# A nanobody against the N-terminal domain of a MutS-like protein

Target, a Bacteroidota protein containing a DNA mismatch repair MutS-like N-terminal domain: MKKNPINKEHYKSFRTIRNKYPGAVVLLKLAGDYTAFGDHAAIIHRLTGHCLSTLPGIGTICSFSFAETDSILHKLVKAGHKVALCEPLEKL

Starting nanobody, numbered sequentially along the chain: QVQLQESGGGLVQPGGSLRLSCSASGSFSRIYLMGWYRQALGKQRELVANIFSSGSAFYIDSVKGRFTISRDNAKNMVYLQMNSLKPEDTAVYFCNAYEIPGAPAVVLDQYWGQGTQVTVSS

In silico complex, binder last:
């Protein structure tokens, strides 16, 4: 499975959701993957070893397939994090 | 809101077995993750096992090979089969659940049961 392209609209969705749900690690559902941004991506990397990427105009991200979601959520909840599972906001 | 009710605790000798059950009821969309935590006297609550709606199960190292978590998604039940019990397993066991609300942006809300005592006497 290839990752879907991450764009600026997805980053805007992350920021909107982050503001609405302070204190939750935001996982944005994008086709077959979840994507975390910025400091939330760093949390995923720290807990799971999943690789970080850096995208121009967006910054740090971490993406993982739906097949890995249960394992990653287990680690997040074991560490005491709140989690927001979110779809991208439409029509920005 | 999710209400959780545990059952199946009790007193057992070392090497014995118990099966814990937990039912989820109330007004909710979907329970994504269910699990068991335990708290021994004077200690912090610790995760024992989690199971996702997919059937994926995760255990802490100290119970691997002895405990089995399972769930019935249609009945919103979770079970913990505890075999080869040791005195170290003595604790109050709490059922735990995370709901996924039906909204497009959802925060996993955590719910707890009242707990059921498991005592393994040596």

The site on the target combined a helix face (D70, S71, L73, H74, V77 and K78), a strand edge running from V83 toward E87, and nearby Y21. Against the helix, the nanobody's CDR2 set F52 and F58, while its Y32 and S54 hydrogen-bonded to target D70. Nanobody L33 and Y98 met target V77, and framework L47 met target K78. CDR3 followed the strand, with backbone hydrogen bonds from its P104, V106 and L108 to the target's E87, L85 and V83, respectively.

All structures and binding effects here were predicted by computer, and none was measured in a laboratory. Each variant was made from the baseline, the best design up to that point.

## The CDR3 tip and nearby loops

Carrying S56->Y + P104->R, the modelled complex appeared less stable than the baseline. In CDR2, S56 had only grazed target D70, while P104 had bonded to target E87 through its backbone. The variant could not be placed reliably, so its new contacts were unknown. Losing proline may have loosened CDR3, or tyrosine may have crowded the helix.

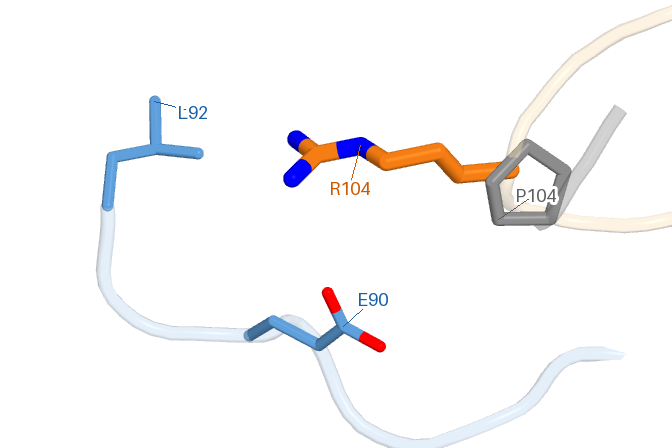
P104->R near target E90 and L92, with the old side chain in gray, the new one in orange and the target's residues in blue. Only one of the repeated predictions is pictured each time, with dashes for its possible hydrogen bonds; only those that persist from model to model count as bonds in the text.

Next, L33->S + P104->E lowered predicted binding, again without a dependable binding mode. Serine offered less nonpolar surface than the leucine that had rested on target V77. Position 104 had now taken both charges in unsuccessful variants, which was consistent with a preference for proline, though neither mutation was tested alone.

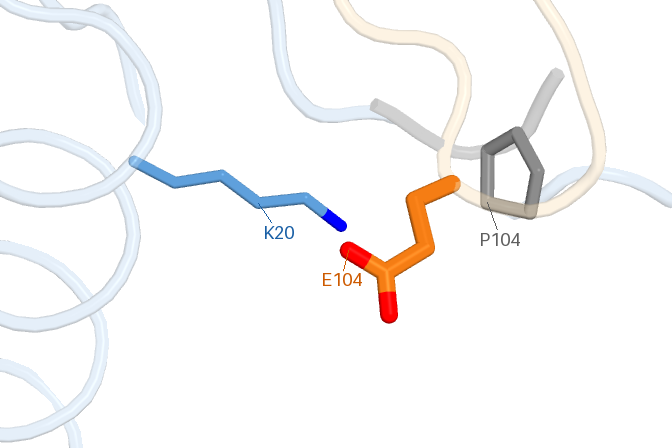
P104->E near target K20.

Relative to the baseline, A103->G + A105->V was predicted to bind better, and it became the new baseline. Position 103 had no lasting target contact with either residue. At 105, alanine had reached only target Y21, whereas valine also met I17 and C86. Fuller coverage of this nonpolar patch was the likeliest explanation, although glycine may have helped the loop turn.

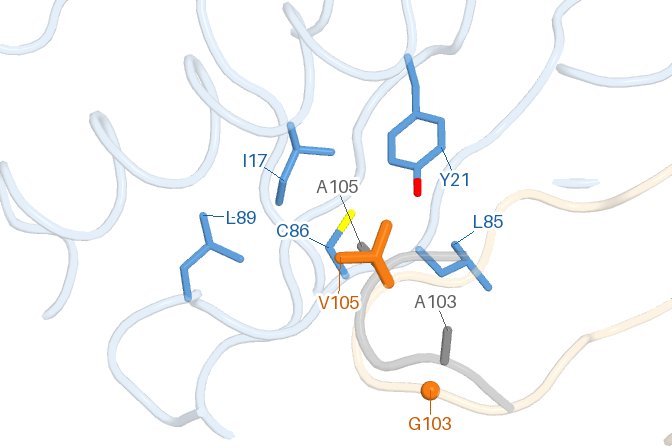
A103->G + A105->V, with target I17, Y21, L85, C86 and L89.

## The helix face

With L33->Y + F58->H, the computed complex appeared much less stable than the baseline, and its arrangement was uncertain. F58 had lain across target D70, S71 and H74, and histidine supplied a smaller, more polar ring. Tyrosine also added bulk where L33 had met target V77. Either could have disturbed the fit.

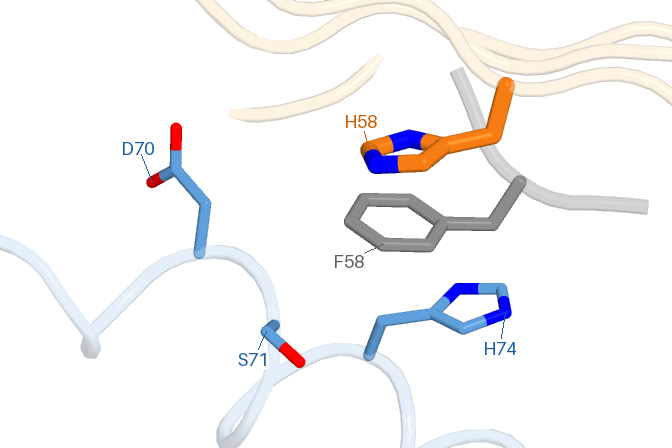
F58->H beside target D70, S71 and H74.

F52->Y + S56->G sharply lowered predicted binding. F52 had nestled among target D70, L73 and H74, with S56 also resting on D70. No trustworthy model emerged for the variant. Tyrosine's hydroxyl may have lacked room or a partner, but glycine also removed a contacting side chain and could have made CDR2 more flexible.

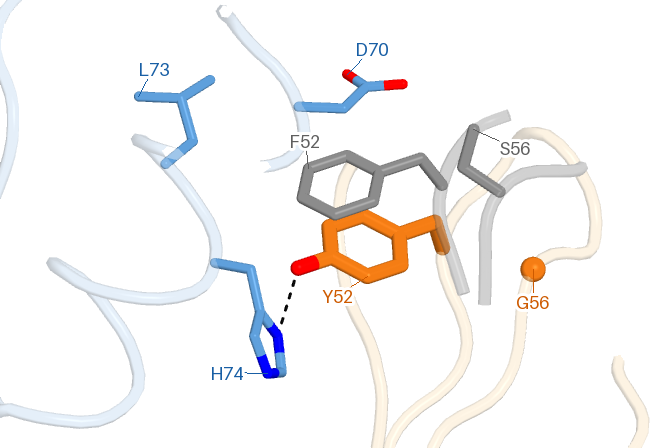
F52->Y + S56->G beside target D70, L73 and H74.

Compared with the baseline, L33->I alone was expected to bind better and was carried forward. Leucine had packed against target V77, yet isoleucine only brushed it, so the contacts did not explain the gain. One possibility was that the β-branched side chain better supported the nanobody's own fold at the end of CDR1.

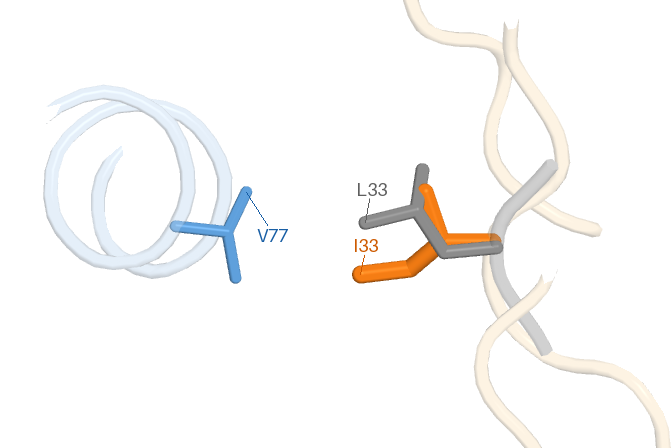
L33->I beside target V77.

## The strand edge and the adjoining helix

Carrying Y98->H + V106->G, the predicted complex appeared more stable, and both mutations entered the baseline. Histidine kept tyrosine's contact with target V77, and glycine kept the backbone hydrogen bond to target L85. The gains lay elsewhere in CDR3, where I100 now packed against target L85 and P104 against target E87. Removing the valine side chain may have let the loop settle closer, though histidine's share was not separated.

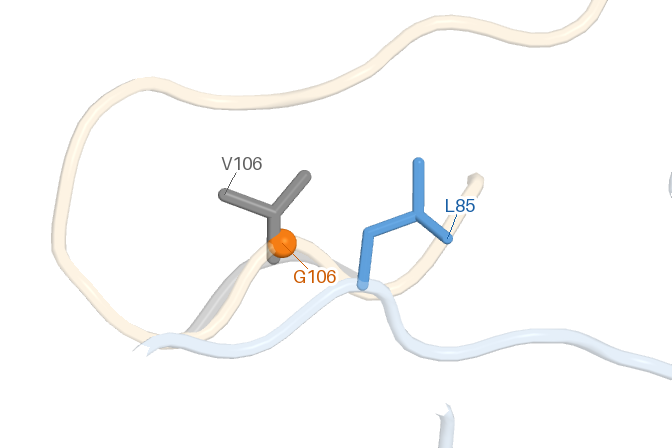
V106->G beside target L85.

I33->R + F52->R + G106->R greatly lowered predicted binding, and the nanobody found no well-defined position. Long cationic side chains replaced a light touch on target V77, the ring against the helix and the glycine paired with target L85. Burying charge at these largely nonpolar spots was probably costly, but no single arginine could be blamed.

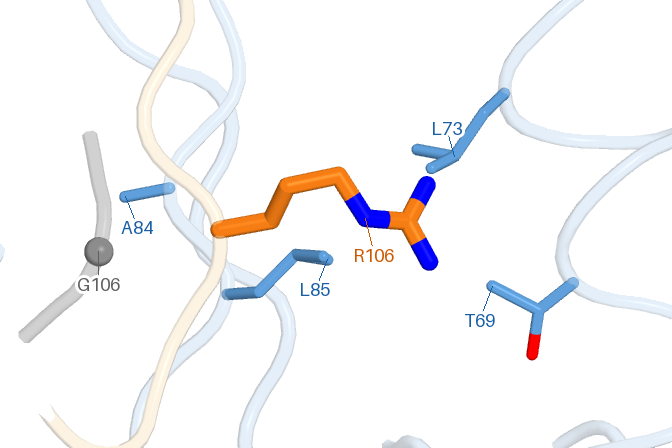
G106->R near target T69, L73, A84 and L85, with the variant laid onto the baseline's pose.

Against the baseline, F52->Q was predicted to bind far worse, with no reliable placement on the target. This variant isolated position 52. A flexible polar amide apparently could not replace the flat, nonpolar ring that had covered target D70, L73 and H74, and the rest of the interface did not compensate.

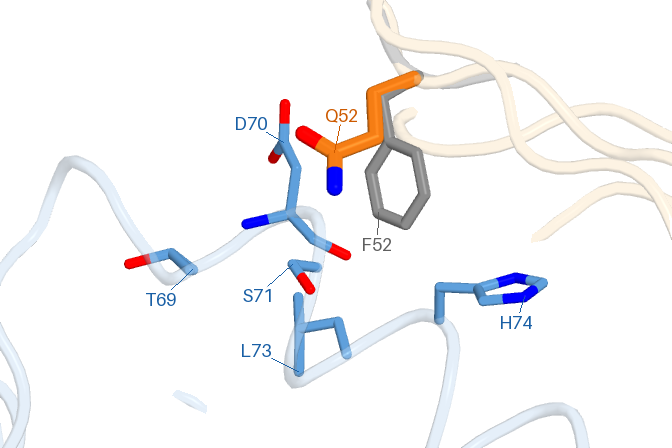
F52->Q among target T69, D70, S71, L73 and H74, superimposed on the baseline's pose.

With G106->L, the modelled complex appeared less stable than the baseline. Leucine preserved the backbone hydrogen bond to target L85 and added side-chain packing there, but nanobody I100 lost its own contact with L85. The two positions seemed to compete for that surface. Together with the earlier move from valine to glycine, this suggested that 106 served best by leaving room.

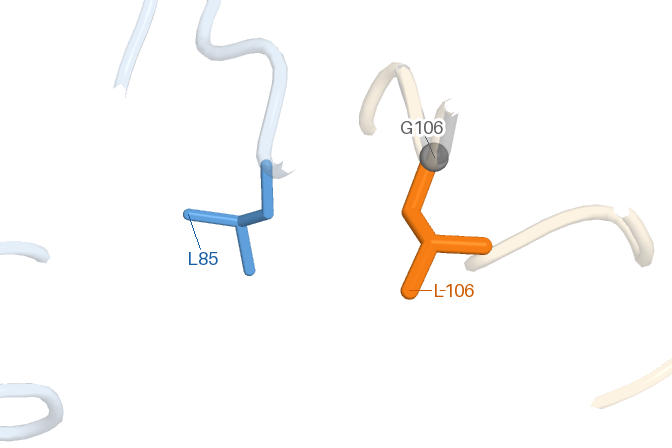
G106->L beside target L85.

## Around the CDR2 rings

F52->K + F58->P steeply lowered predicted binding and left the docking unresolved. Both rings that had covered the helix from target D70 to H74 were gone. Lysine might in principle have paired with D70, but any such attraction seemed insufficient, and proline could also have distorted the nanobody's backbone.

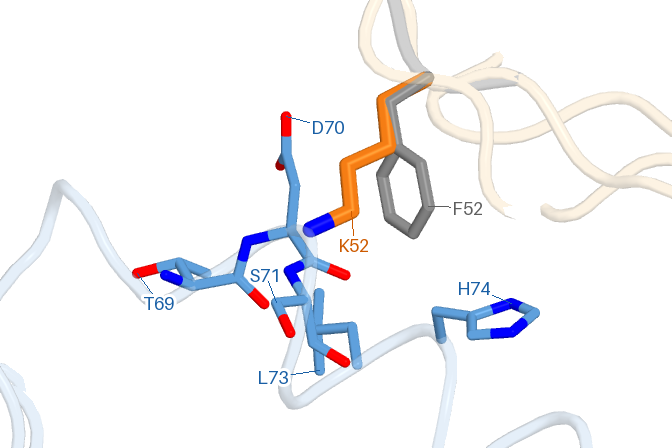
F52->K near target T69, D70, S71, L73 and H74, overlaid on the baseline's pose.

Relative to the baseline, F52->H + S56->I was expected to bind far worse, and its contacts could not be assigned. Histidine kept a ring at the spot facing target D70, L73 and H74, but a smaller, polar one. Isoleucine lacked the hydroxyl with which S56 could hydrogen-bond to D70 in this baseline. As with tyrosine, aromaticity alone at 52 seemed not to be enough, although a second mutation clouded both cases.

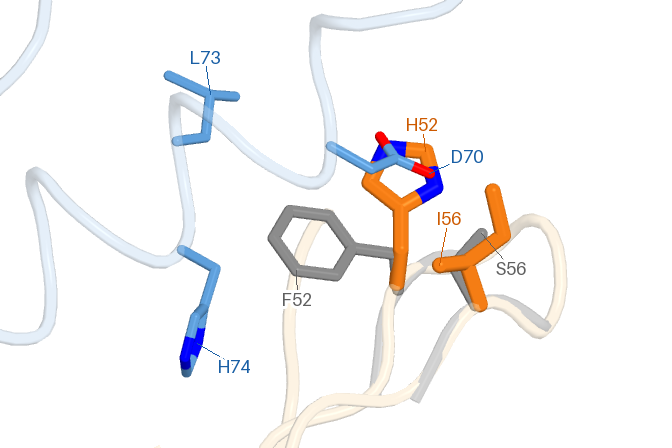
F52->H + S56->I near target D70, L73 and H74, laid onto the baseline's pose.

Carrying F52->K + G106->Y, the computed complex appeared far less stable, with no convincing binding mode. Lysine again displaced the ring on the helix, while tyrosine added bulk where glycine had bonded to target L85. Every earlier replacement of F52 had accompanied a large drop, so this variant said little about position 106 itself.

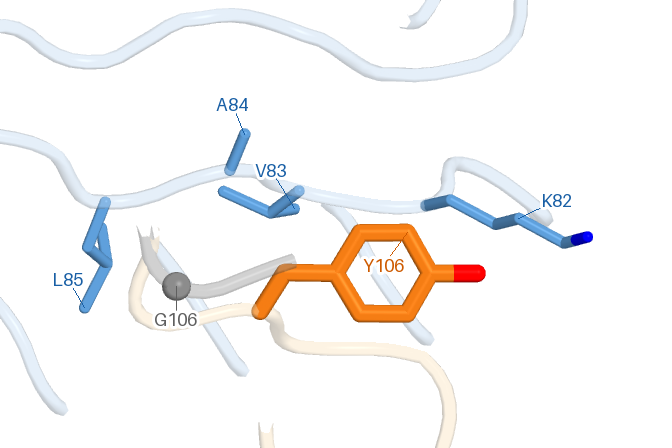
G106->Y near target K82, V83, A84 and L85.

## CDR1 and the flanks of the site

S29->N + I100->L + G102->P raised predicted binding, and all three mutations joined the baseline. Positions 29 and 102 made no persistent target contact before or after, and leucine at 100 met target L85 as isoleucine had. The contacts therefore gave no clear cause. Leucine may have fitted better, or proline may have stiffened CDR3 in a useful shape.

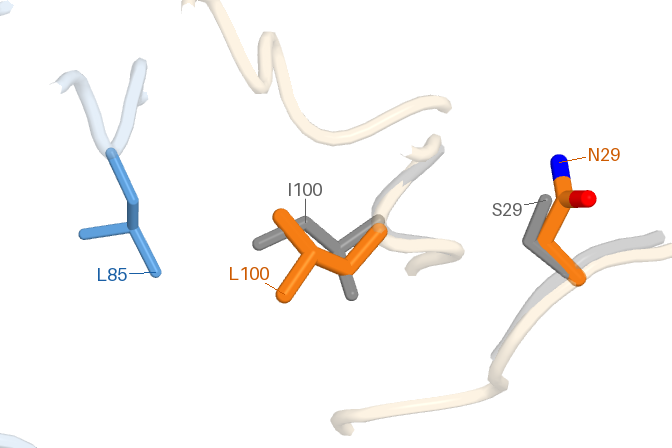
S29->N + I100->L, with target L85.

Compared with the baseline, Y32->I + L108->V was predicted to bind worse. Y32 had hydrogen-bonded to target D70 and packed against L73 and L85, whereas isoleucine merely skimmed L73. Valine at 108 kept the backbone bond to target V83 and added packing on V83 and L85. Elsewhere in CDR3, P101 took over from L100 on target L85, and V105 exchanged target Y21 for C86. The new contacts plausibly failed to repay the loss of a tyrosine that bridged helix and strand, though the two mutations were not separated.

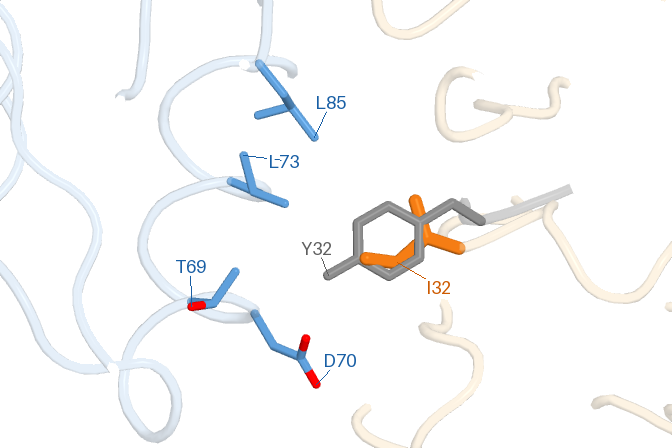
Y32->I near target T69, D70, L73 and L85.

With F28->I + I31->L + S56->R, the modelled complex appeared about as stable as the baseline, which was retained. Neither CDR1 position engaged the target steadily in either form. Arginine traded serine's packing on target D70 for glancing contacts with A67, D70 and S71. Position 56 thus seemed able to accept a long side chain, but a positive charge near the aspartate brought no evident benefit.

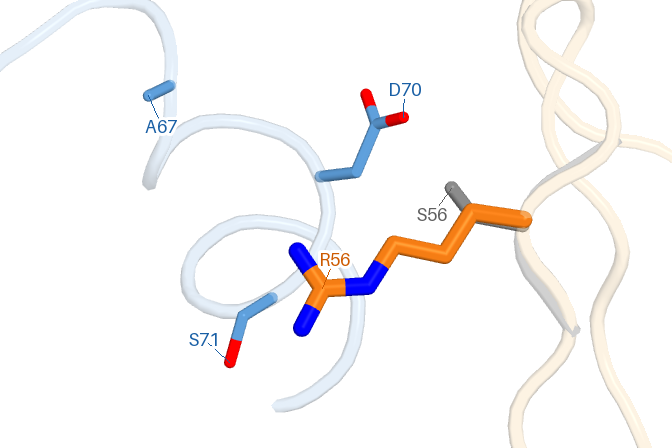
S56->R near target A67, D70 and S71.

S56->Y + F58->K + L108->W markedly lowered predicted binding, and the complex could not be modelled with confidence. Lysine removed the ring over target D70, S71 and H74, tyrosine enlarged its neighbour on D70, and tryptophan added bulk at the backbone pairing with target V83. Loss of F58 was a plausible cause, but crowding could have contributed.

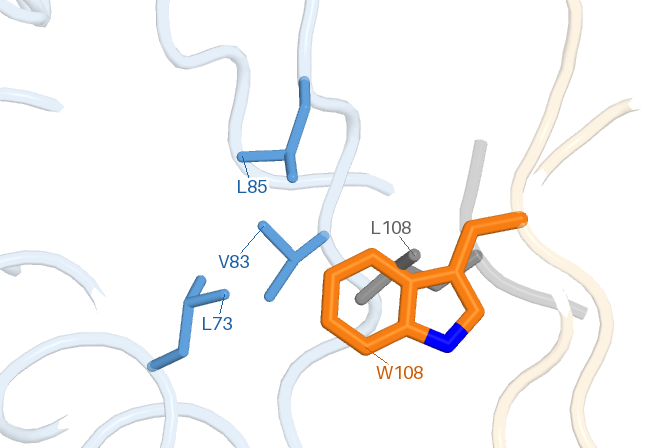
L108->W near target L73, V83 and L85, superimposed on the baseline's pose.

Relative to the baseline, F58->L + L108->G was expected to bind far worse and had no settled orientation. Leucine remained hydrophobic but lacked the flat face that F58 had presented to target D70, S71 and H74. Glycine could in principle still bond to target V83, though it may have loosened that stretch of CDR3.

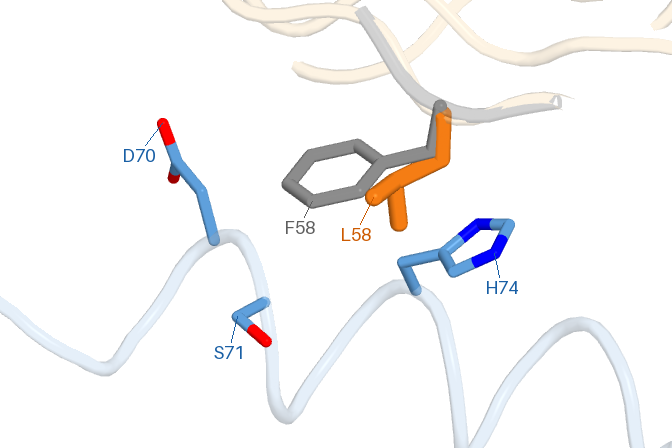
F58->L near target D70, S71 and H74, overlaid on the baseline's pose.

## The whole interface

The best design carried S29->N + L33->I + Y98->H + I100->L + G102->P + A103->G + A105->V + V106->G. It was predicted to bind far better than the starting nanobody, with a confidently modelled interface.

Final nanobody: QVQLQESGGGLVQPGGSLRLSCSASGSFNRIYIMGWYRQALGKQRELVANIFSSGSAFYIDSVKGRFTISRDNAKNMVYLQMNSLKPEDTAVYFCNAHELPPGPVGVLDQYWGQGTQVTVSS

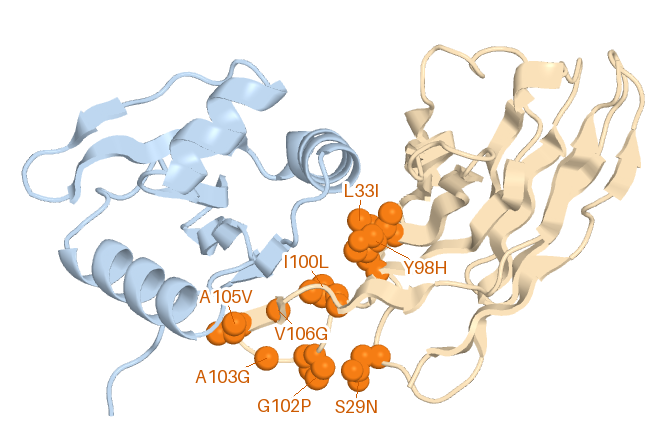
The final complex, with the target in pale blue, the nanobody in pale orange and the side chains that differ from the start as orange spheres.

On the target's helix, the predictions favored phenylalanine at nanobody positions 52 and 58. Every variant that replaced either fared far worse, although only 52 was tested alone. Around these rings, the best design hydrogen-bonded to target D70 through Y32 and S54, and to target H74 through N50. Near target V77, isoleucine was preferred to leucine at 33, and histidine was accommodated at 98.

Along the target's strand, the predictions favored a CDR3 that paired its backbone with V83, L85 and E87 through L108, G106 and P104. Glycine at 106 appeared to leave room for an aliphatic side chain at 100 to cover target L85, while valine at 105 covered target I17 and Y21. The models argued against polar or charged replacements for the CDR2 rings and against bulk at 106, and more tentatively against giving up Y32 or P104.